User: The target is an N-acetyltransferase from Pseudomonas, possibly one domain of it, and the binder is a 64-residue minibinder.

Target sequence: MIRPATPDDLPSMVETYNQAIADKVFANCDVPHDSIEKFRLTYFGKDRRFAVLVYLSSDGDTVAWGALKPFSARPDDETMAEVAVYVRRDMRARGVGIRLLQALEVSAREAGFESLVAIILGPNHASARGCKSQGFAECVRIPRIARLENNLVDIVWLQKKMEGNAHGFDR

Starting binder: MLKNLDEVVKEFLELMREVFAELKSGRGATSNEEFIERLKKVIEKMSDDTKREMAKMIRDRANL

This is the structural model for those sequences.
């Protein structure tokens, strides 16, 4: 079951994120983001366009979460949002991430965004395949810029342009 | 610390601004081999610390 996140979900959100850091390839940085207060400020701000969703197991546990984030502070960039999804280690490769991504895309369309950007490390082939299965395409590859253990790896941006009719800037 | 650190960072940021322009235009993927090779040449000039700083900037999109 997917629902909007509440502040009560913050501990699970932080734990799931820290698992991605510990699992290296599933994180986009090498520093744990372990402050509940930092997550509260980031994900429970005033702008409701940036949805935060949780995935609940049949037992009621929060096993994954995802969010829309500002892609740029520039006013003329307000049609793009970053999307990020984090799945608890034992729940990966079960379609949970894809279902969250689909729900976040629905929220992004309702908020008037025209495209989504996912940012991943190059070795994260699972996330890349998941995004591509949902219509994302690699738009930027920044070679050998990020450190993963003792190696340099790429940062990859994948973009999905969402089909619009009357919602786009064309109008 | 060498005097050309600012110049390498400036070159990198100029290339990243081209990326933002491509994303805003909606022309789709910008992963052509020529552009990636231009980025690679600039990144190879960076120290490990500069790479770490630029990777953080790319993730946070500060100054882009």
């Amino acid at each position: 079951m997917i629902r909007p996140a509440t502040p009560d979900d913050l501990p699970s959100m932080v734990e799931t994120y820290n698992q991605a850091i510990a699992d290296k390839v599933f994180a986009n940085c090498d520093v744990p983001h372990d402050s509940i207060e930092k997550f509260r400020l980031t994900y429970f701000g005033k702008d409701r366009r940036f949805a935060v969703l949780v995935y609940l197991s049949s037992d009621g546990d929060t096993v994954a979460w995802g969010a829309l984030k500002p892609f740029s502070a520039r006013p003329d960039d307000e049609t793009m949002a970053e999307v990020a999804v984090y799945v608890r280690r034992d729940m990966r490769a079960r379609g949970v991430g894809i279902r969250l991504l689909q729900a976040l895309e629905v929220s992004a369309r309702e908020a008037g965004f025209e495209s989504l950007v996912a940012i991943i490390l190059g070795p994260n082939h699972a996330s890349a395949r998941g995004c591509k299965s949902q219509g994302f395409a690699e738009c930027v590859r920044i070679p050998r810029i990020a450190r993963l253990e003792n190696n340099l790896v790429d940062i990859v941006w994948l973009q999905k342009k969402m089909e619009g009719n009357a919602h786009g800037f064309d109008r | 610390m060498l005097k050309n650190l600012d110049e390498v960072v400036k070159e990198f940021l100029e290339l990243m601004r081209e990326v933002f322009a491509e994303l805003k235009s909606g022309r789709g993927a910008t992963s052509n081999e020529e552009f990636i090779e231009r980025l690679k040449k600039v990144i190879e000039k960076m120290s490990d610390d500069t790479k770490r700083e630029m990777a953080k900037m790319i993730r946070d999109r500060a100054n882009l």

Where is the site?

Model: It spans target strands carrying Phe71's neighbour Pro70, Ile142, Ile145 and Trp157, and loops carrying Phe71, Asp77 and Pro143. Every structure and outcome here is computed, not measured.

User: What do the binder swaps Phe20Leu and Leu64Ile do?

Model: Predicted binding is essentially unchanged. In helix 1, Leu20 packs against the target's Phe71 and Trp157 as phenylalanine does, suggesting the ring is dispensable. Terminal Ile64 loses a backbone hydrogen bond to target Arg74. The starting sequence remains the working design.

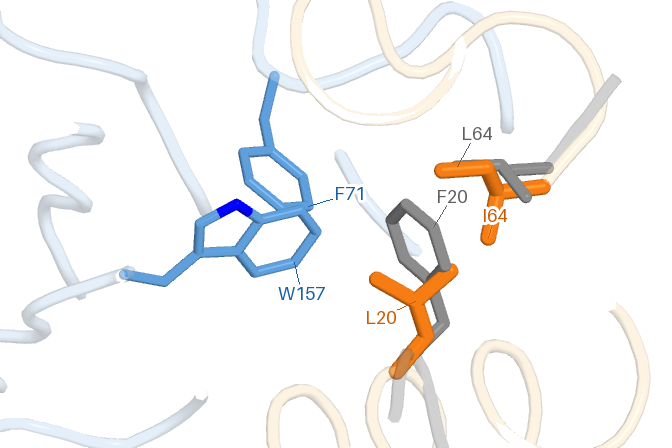
Phe20Leu and Leu64Ile, with target Phe71 and Trp157; old side chains are gray, new ones orange and target residues blue. Each close-up shows one of several predicted models, with close polar atoms joined by dashes; the text follows the consensus of the predictions, so the two can differ.

User: What about Lys51Phe, in helix 3?

Model: It scores far below the working design. Lys51 lies against the target's Ile145 and Leu152, whereas the variant has no reliable placement. A rigid ring may not fit where a flexible chain does.

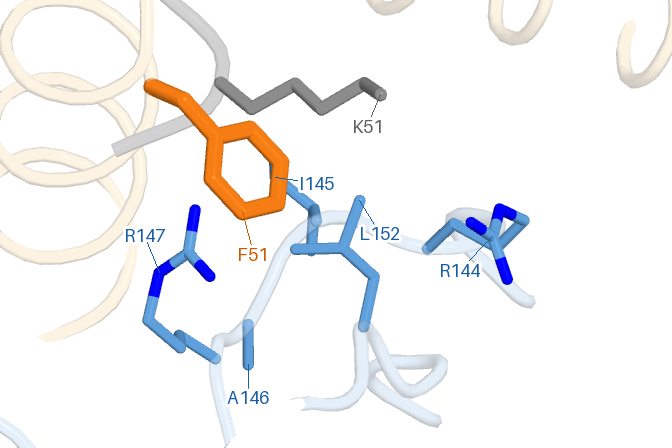
Lys51Phe, with target Ile145, Arg147 and Leu152.

User: And Gly26Asn with Thr30His, in the loop after helix 1?

Model: Predicted binding is greatly reduced. Gly26's backbone hydrogen-bonds to target Lys161, and Thr30 to the backbone of target Cys139. The variant cannot be positioned confidently; either larger side chain might disturb this loop.

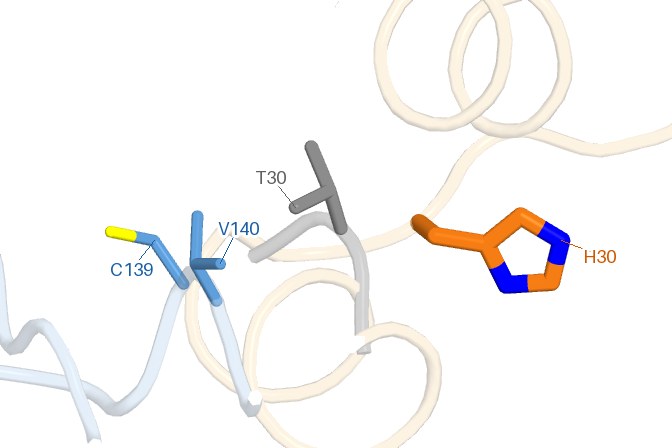
Thr30His overlaid on the earlier pose, with target Cys139 and Val140.

User: How do Leu39Tyr and Ala55Gly fare?

Model: The modelled interface deteriorates sharply. In helix 2, Tyr39 keeps leucine's contacts with target Ile142 and Pro143. In helix 3, Gly55 loses alanine's packing on target Ile145 and Ala146. Glycine also tends to destabilize helices, though either swap could be responsible.

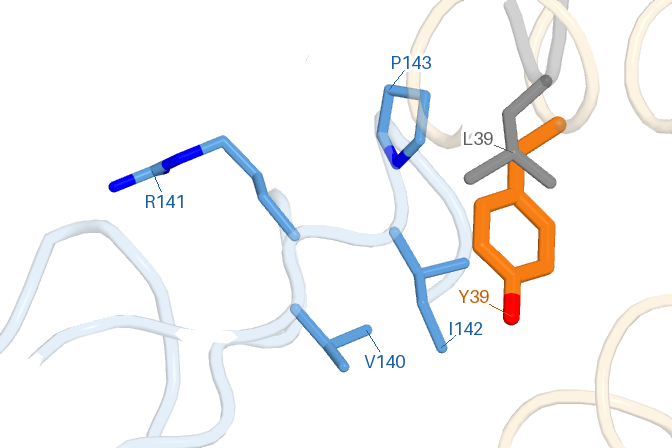
Leu39Tyr, with target Ile142 and Pro143.

User: What does Thr30Ser do?

Model: It scores about level and is not kept. Ser30 still hydrogen-bonds to target Cys139, now backbone to backbone, so threonine's methyl group seems unnecessary.

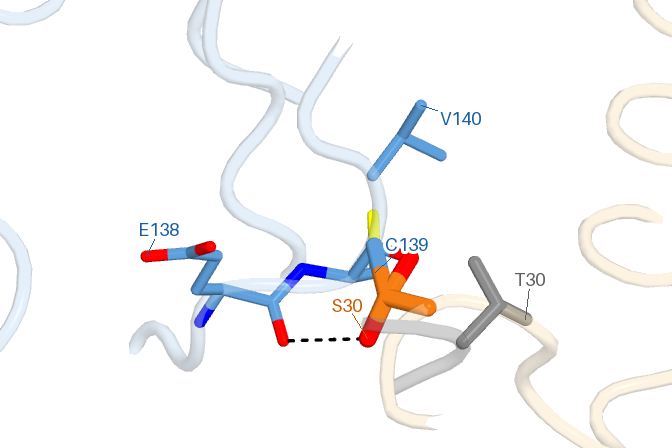
Thr30Ser, with target Glu138, Cys139 and Val140.

User: And Leu23Met with Ile58Val?

Model: Predicted binding is improved, and this becomes the working design. In helix 1, Met23 retains leucine's contacts with target Phe71, Cys139 and Trp157, reaches Met80, Val117 and Gln159 too, and forms a backbone hydrogen bond to Gln159. In helix 3, Val58 keeps isoleucine's target partners, Ile142, Ile155 and Trp157. Methionine's longer, flexible chain plausibly fills its pocket better, but neither swap is isolated.

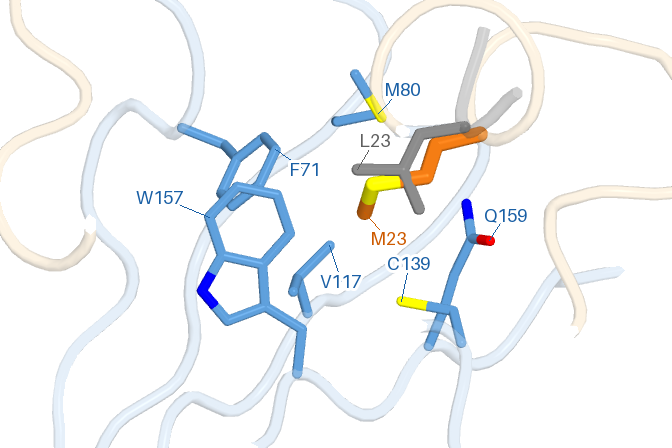
Leu23Met, with target Phe71, Met80, Val117, Cys139, Trp157 and Gln159.

User: What happens with Met16Ile and Arg59Asn?

Model: The variant is a much poorer predicted binder. In helix 1, Ile16 still meets target Ile142 and Trp157, but in helix 3, Asn59 loses arginine's contact with target Asn28, and the binder shifts. Branching at 16 or lost reach at 59 could be the cause.

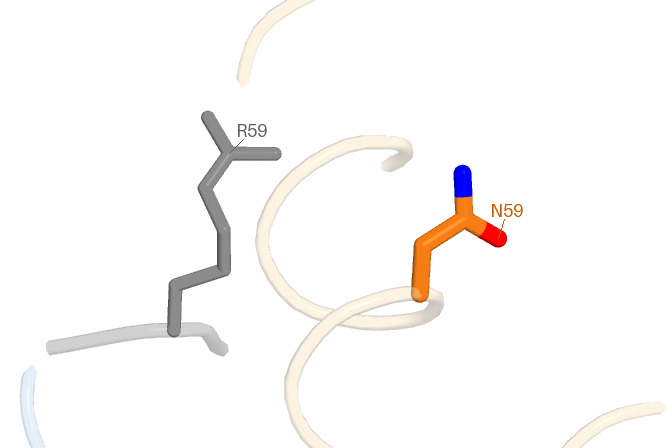
Arg59Asn, with the old binder overlaid on the new pose and no target residue near enough to draw.

User: How about Arg61Leu, in the tail?

Model: Predicted binding is reduced. Arg61 forms a salt bridge with target Glu82 and hydrogen bonds to the backbone of target Pro70 and Phe71. Leucine keeps only the packing on Phe71 and Trp157, which suggests arginine's charged tip matters.

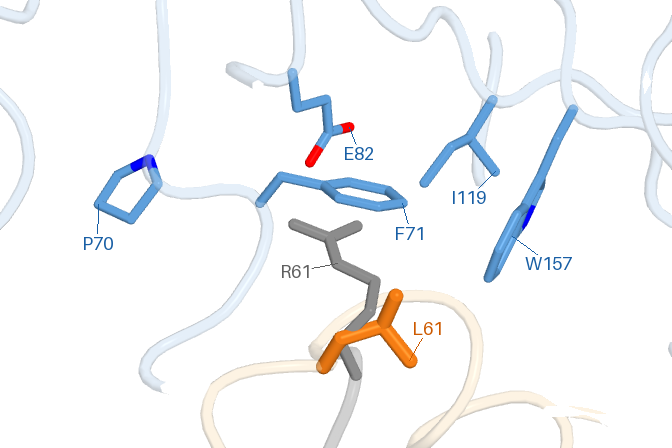
Arg61Leu, with target Pro70, Phe71, Glu82, Ile119 and Trp157.

User: And Ala55Gly with Val58Ile?

Model: This scores far below the working design. Gly55 gives up packing on target Ile145 and Ala146, while Ile58 only grazes target Ile142, Ile155 and Trp157. Since isoleucine packs there in the starting design, glycine is the likelier cause, perhaps by loosening helix 3.

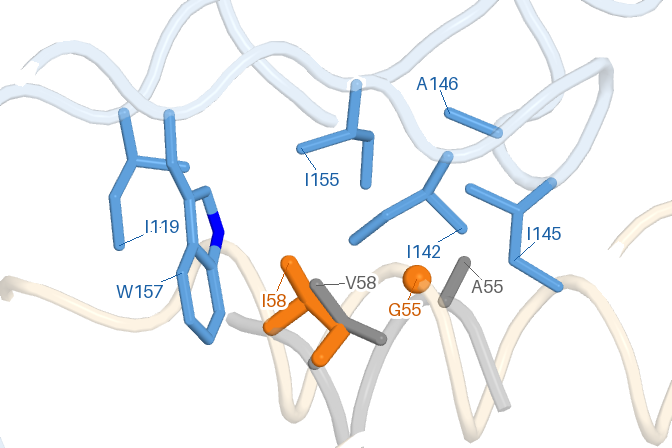
Val58Ile and Ala55Gly, with target Ile142, Ile145, Ala146, Ile155 and Trp157.

User: What does Phe12Leu do, in helix 1?

Model: Predicted binding is sharply reduced. Phe12 rests on target Ile142, and with leucine no dependable pose emerges. That contact hardly explains so large an effect; the ring may also support the binder's own core.

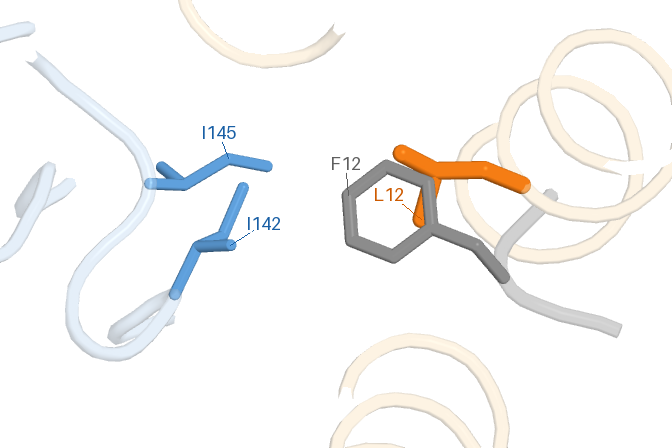
Phe12Leu, with target Ile142 and Ile145.

User: What about Met23Ser with Ser31Asn?

Model: The modelled interface deteriorates badly. The binder sits differently, with Ser23 against target Asp77 instead of in methionine's pocket. In the loop, Asn31 loses serine's backbone pairing with target Cys139. Serine is probably too small and polar for the pocket, though either swap may contribute.

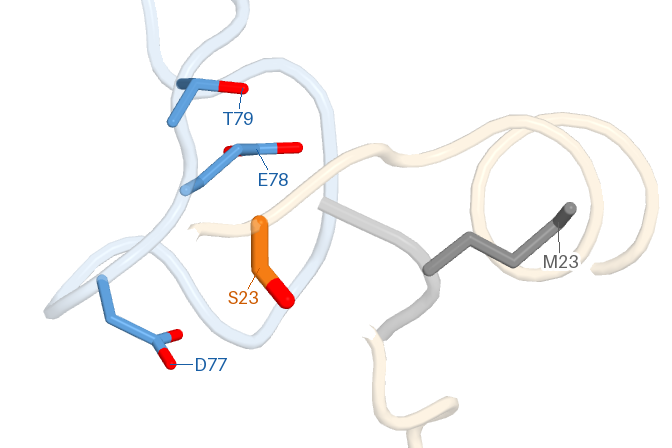
Met23Ser, with the old binder overlaid on the new pose, beside target Asp77, Glu78 and Thr79.

User: And Phe12Leu together with Lys40Tyr?

Model: The pair scores far below the working design. Phe12 and Lys40, in helix 2, normally touch target Ile142 and Pro143 respectively, but this variant's placement is uncertain. Phe12Leu does that alone, so little can be learned about tyrosine.

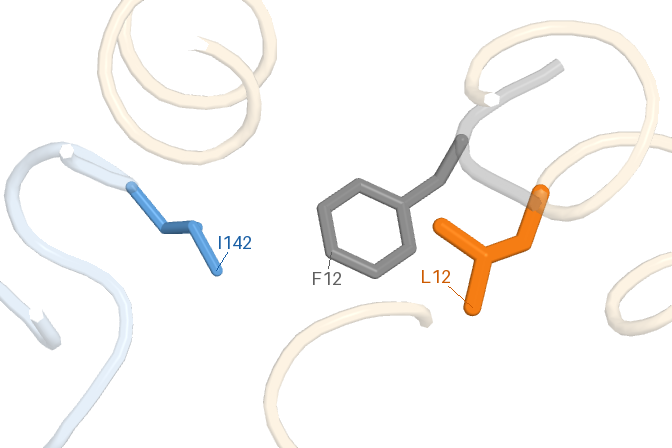
Phe12Leu overlaid on the earlier pose, with target Ile142.

User: How does Phe20Glu fare?

Model: It is a far poorer predicted binder. Phe20 nestles among target Phe71, Ser72, Met80 and Trp157, while glutamate yields no trustworthy pose. Burying a charge in this largely nonpolar patch is probably costly.

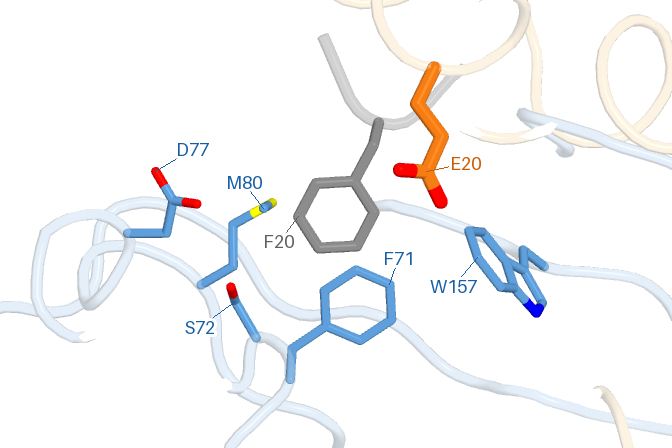
Phe20Glu overlaid on the earlier pose, with target Phe71, Met80 and Trp157.

User: And Phe20Ala?

Model: Predicted binding is greatly reduced, again without a reliable pose. Alanine is nonpolar, but presumably too short to replace the ring against target Phe71 and Trp157.

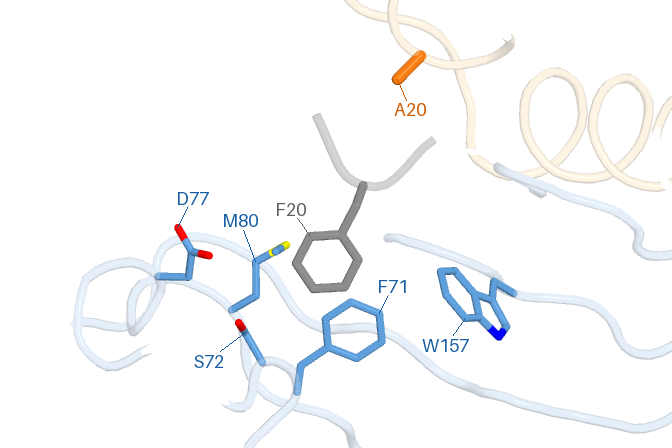
Phe20Ala overlaid on the earlier pose, with target Phe71, Met80 and Trp157.

User: What about Phe20Ile?

Model: The modelled interface improves, making this the working design. Ile20 keeps target Phe71 and Trp157 but leaves Ser72 and Met80. Elsewhere, binder Ser31 gains a hydrogen bond to target Glu138, binder Phe35 meets target Val140, and binder Arg61 meets target Ser72. A compact but substantial hydrophobe may let the binder settle better, though the contacts don't explain why leucine, in its earlier pairing, brings no gain.

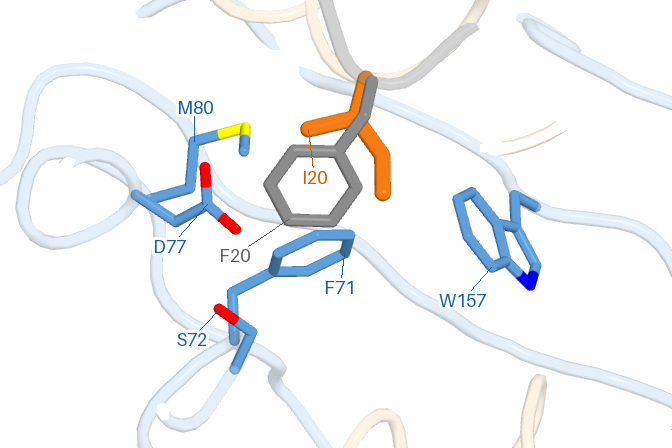
Phe20Ile, with target Phe71, Ser72, Met80 and Trp157.

User: What do the loop swaps Gly28Ala and Thr30Ser do?

Model: They score below the working design. Ala28 loses glycine's faint contact with target Gln159 and Lys161, while position 30 stays marginal. Backbone hydrogen bonds from binder Ser25, Ala29 and Ser31 to target Lys161, Gln159 and Glu138 disappear. The loop may need glycine's flexibility, but the serine could contribute.

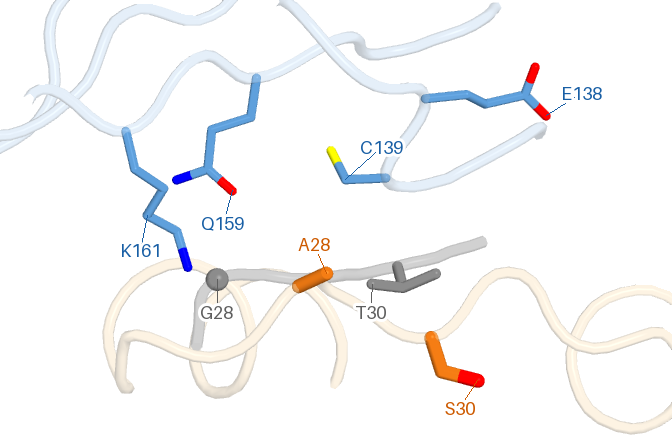
Thr30Ser and Gly28Ala, with target Glu138, Cys139, Gln159 and Lys161.

User: And Ile43Val with Ser47Asp?

Model: The result is a poorer predicted binder. In helix 2, Ile43 covers target Ile142, Pro143 and Ile145, whereas the shorter valine reaches only Ile145. Loop position 47 has no stable target contact either way. Lost packing is the plausible cause, though an indirect effect of aspartate is possible.

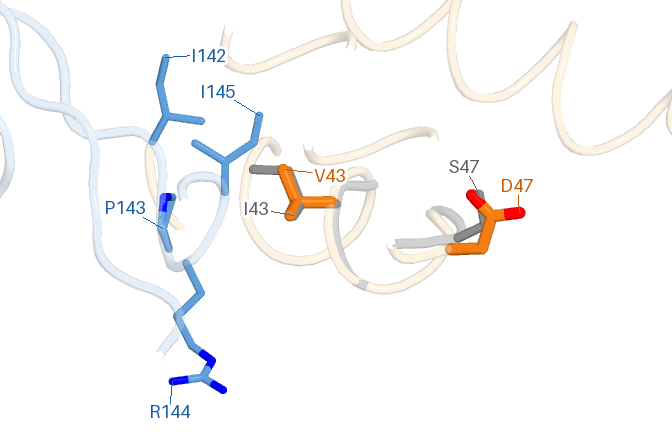
Ile43Val and Ser47Asp, with target Ile142, Pro143 and Ile145.

User: How about Thr30Ser with Val42Thr?

Model: Predicted binding is reduced. Ser30 gains a hydrogen bond to target Cys139's backbone, yet the loop's backbone bonds to target Lys161, Gln159 and Glu138 again vanish. Position 42, in helix 2, stays off the target. Threonine there might weaken the fold, or Ser30, neutral earlier, may suit the present loop less well.

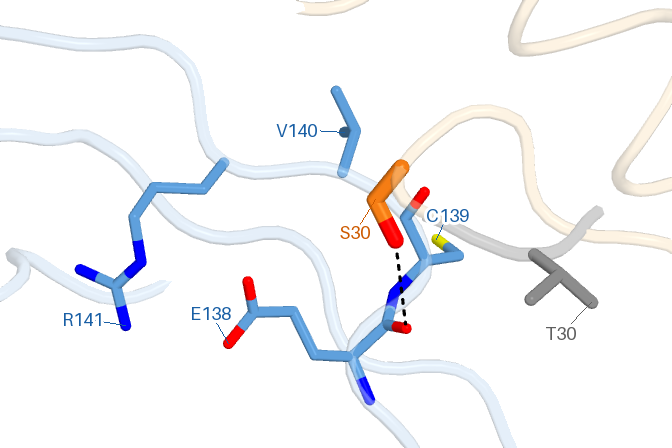
Thr30Ser, with the old binder overlaid on the new pose, beside target Glu138, Cys139 and Val140.

User: Which design is best overall?

Model: The one carrying Phe20Ile, Leu23Met and Ile58Val. It scores far above the start, with a confidently predicted interface.

Final binder: MLKNLDEVVKEFLELMREVIAEMKSGRGATSNEEFIERLKKVIEKMSDDTKREMAKMVRDRANL

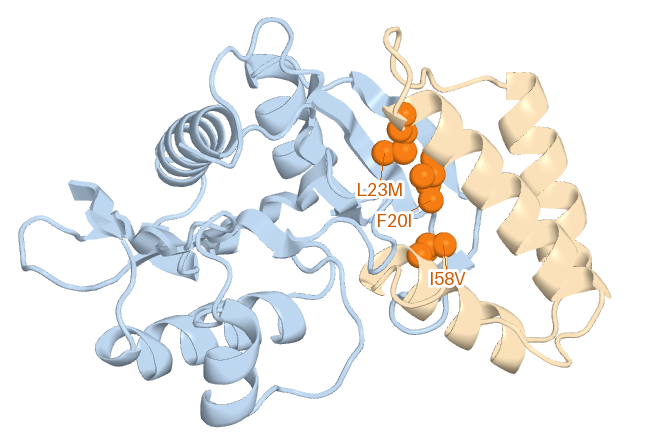
The final complex, with the target pale blue, the binder pale orange and side chains that differ from the start as orange spheres.

User: So what does this target want from a binder?

Model: The predictions favor well-fitted nonpolar side chains over two patches. Around target Phe71 and Trp157, that means a medium-sized hydrophobe at binder position 20, preferably isoleucine, and a long, flexible one such as methionine at 23. Along target Ile142, Pro143 and Ile145, they favor keeping binder Phe12, Met16, Leu39, Ile43, Lys51, Ala55 and Val58, though only 12 and 51 are tested singly.

Polar contacts complete the modelled interface: binder Arg61 pairs with target Glu82, and the loop from binder Ser25 to Ser31 hydrogen-bonds to target Glu138, Cys139, Gln159 and Lys161.

The predictions disfavor a negative charge or tiny side chain at 20, leucine at 12 or 61, and phenylalanine at 51. On the weaker evidence of paired swaps, they also argue against serine at 23, valine at 43, glycine at 55, and replacing the loop's glycines.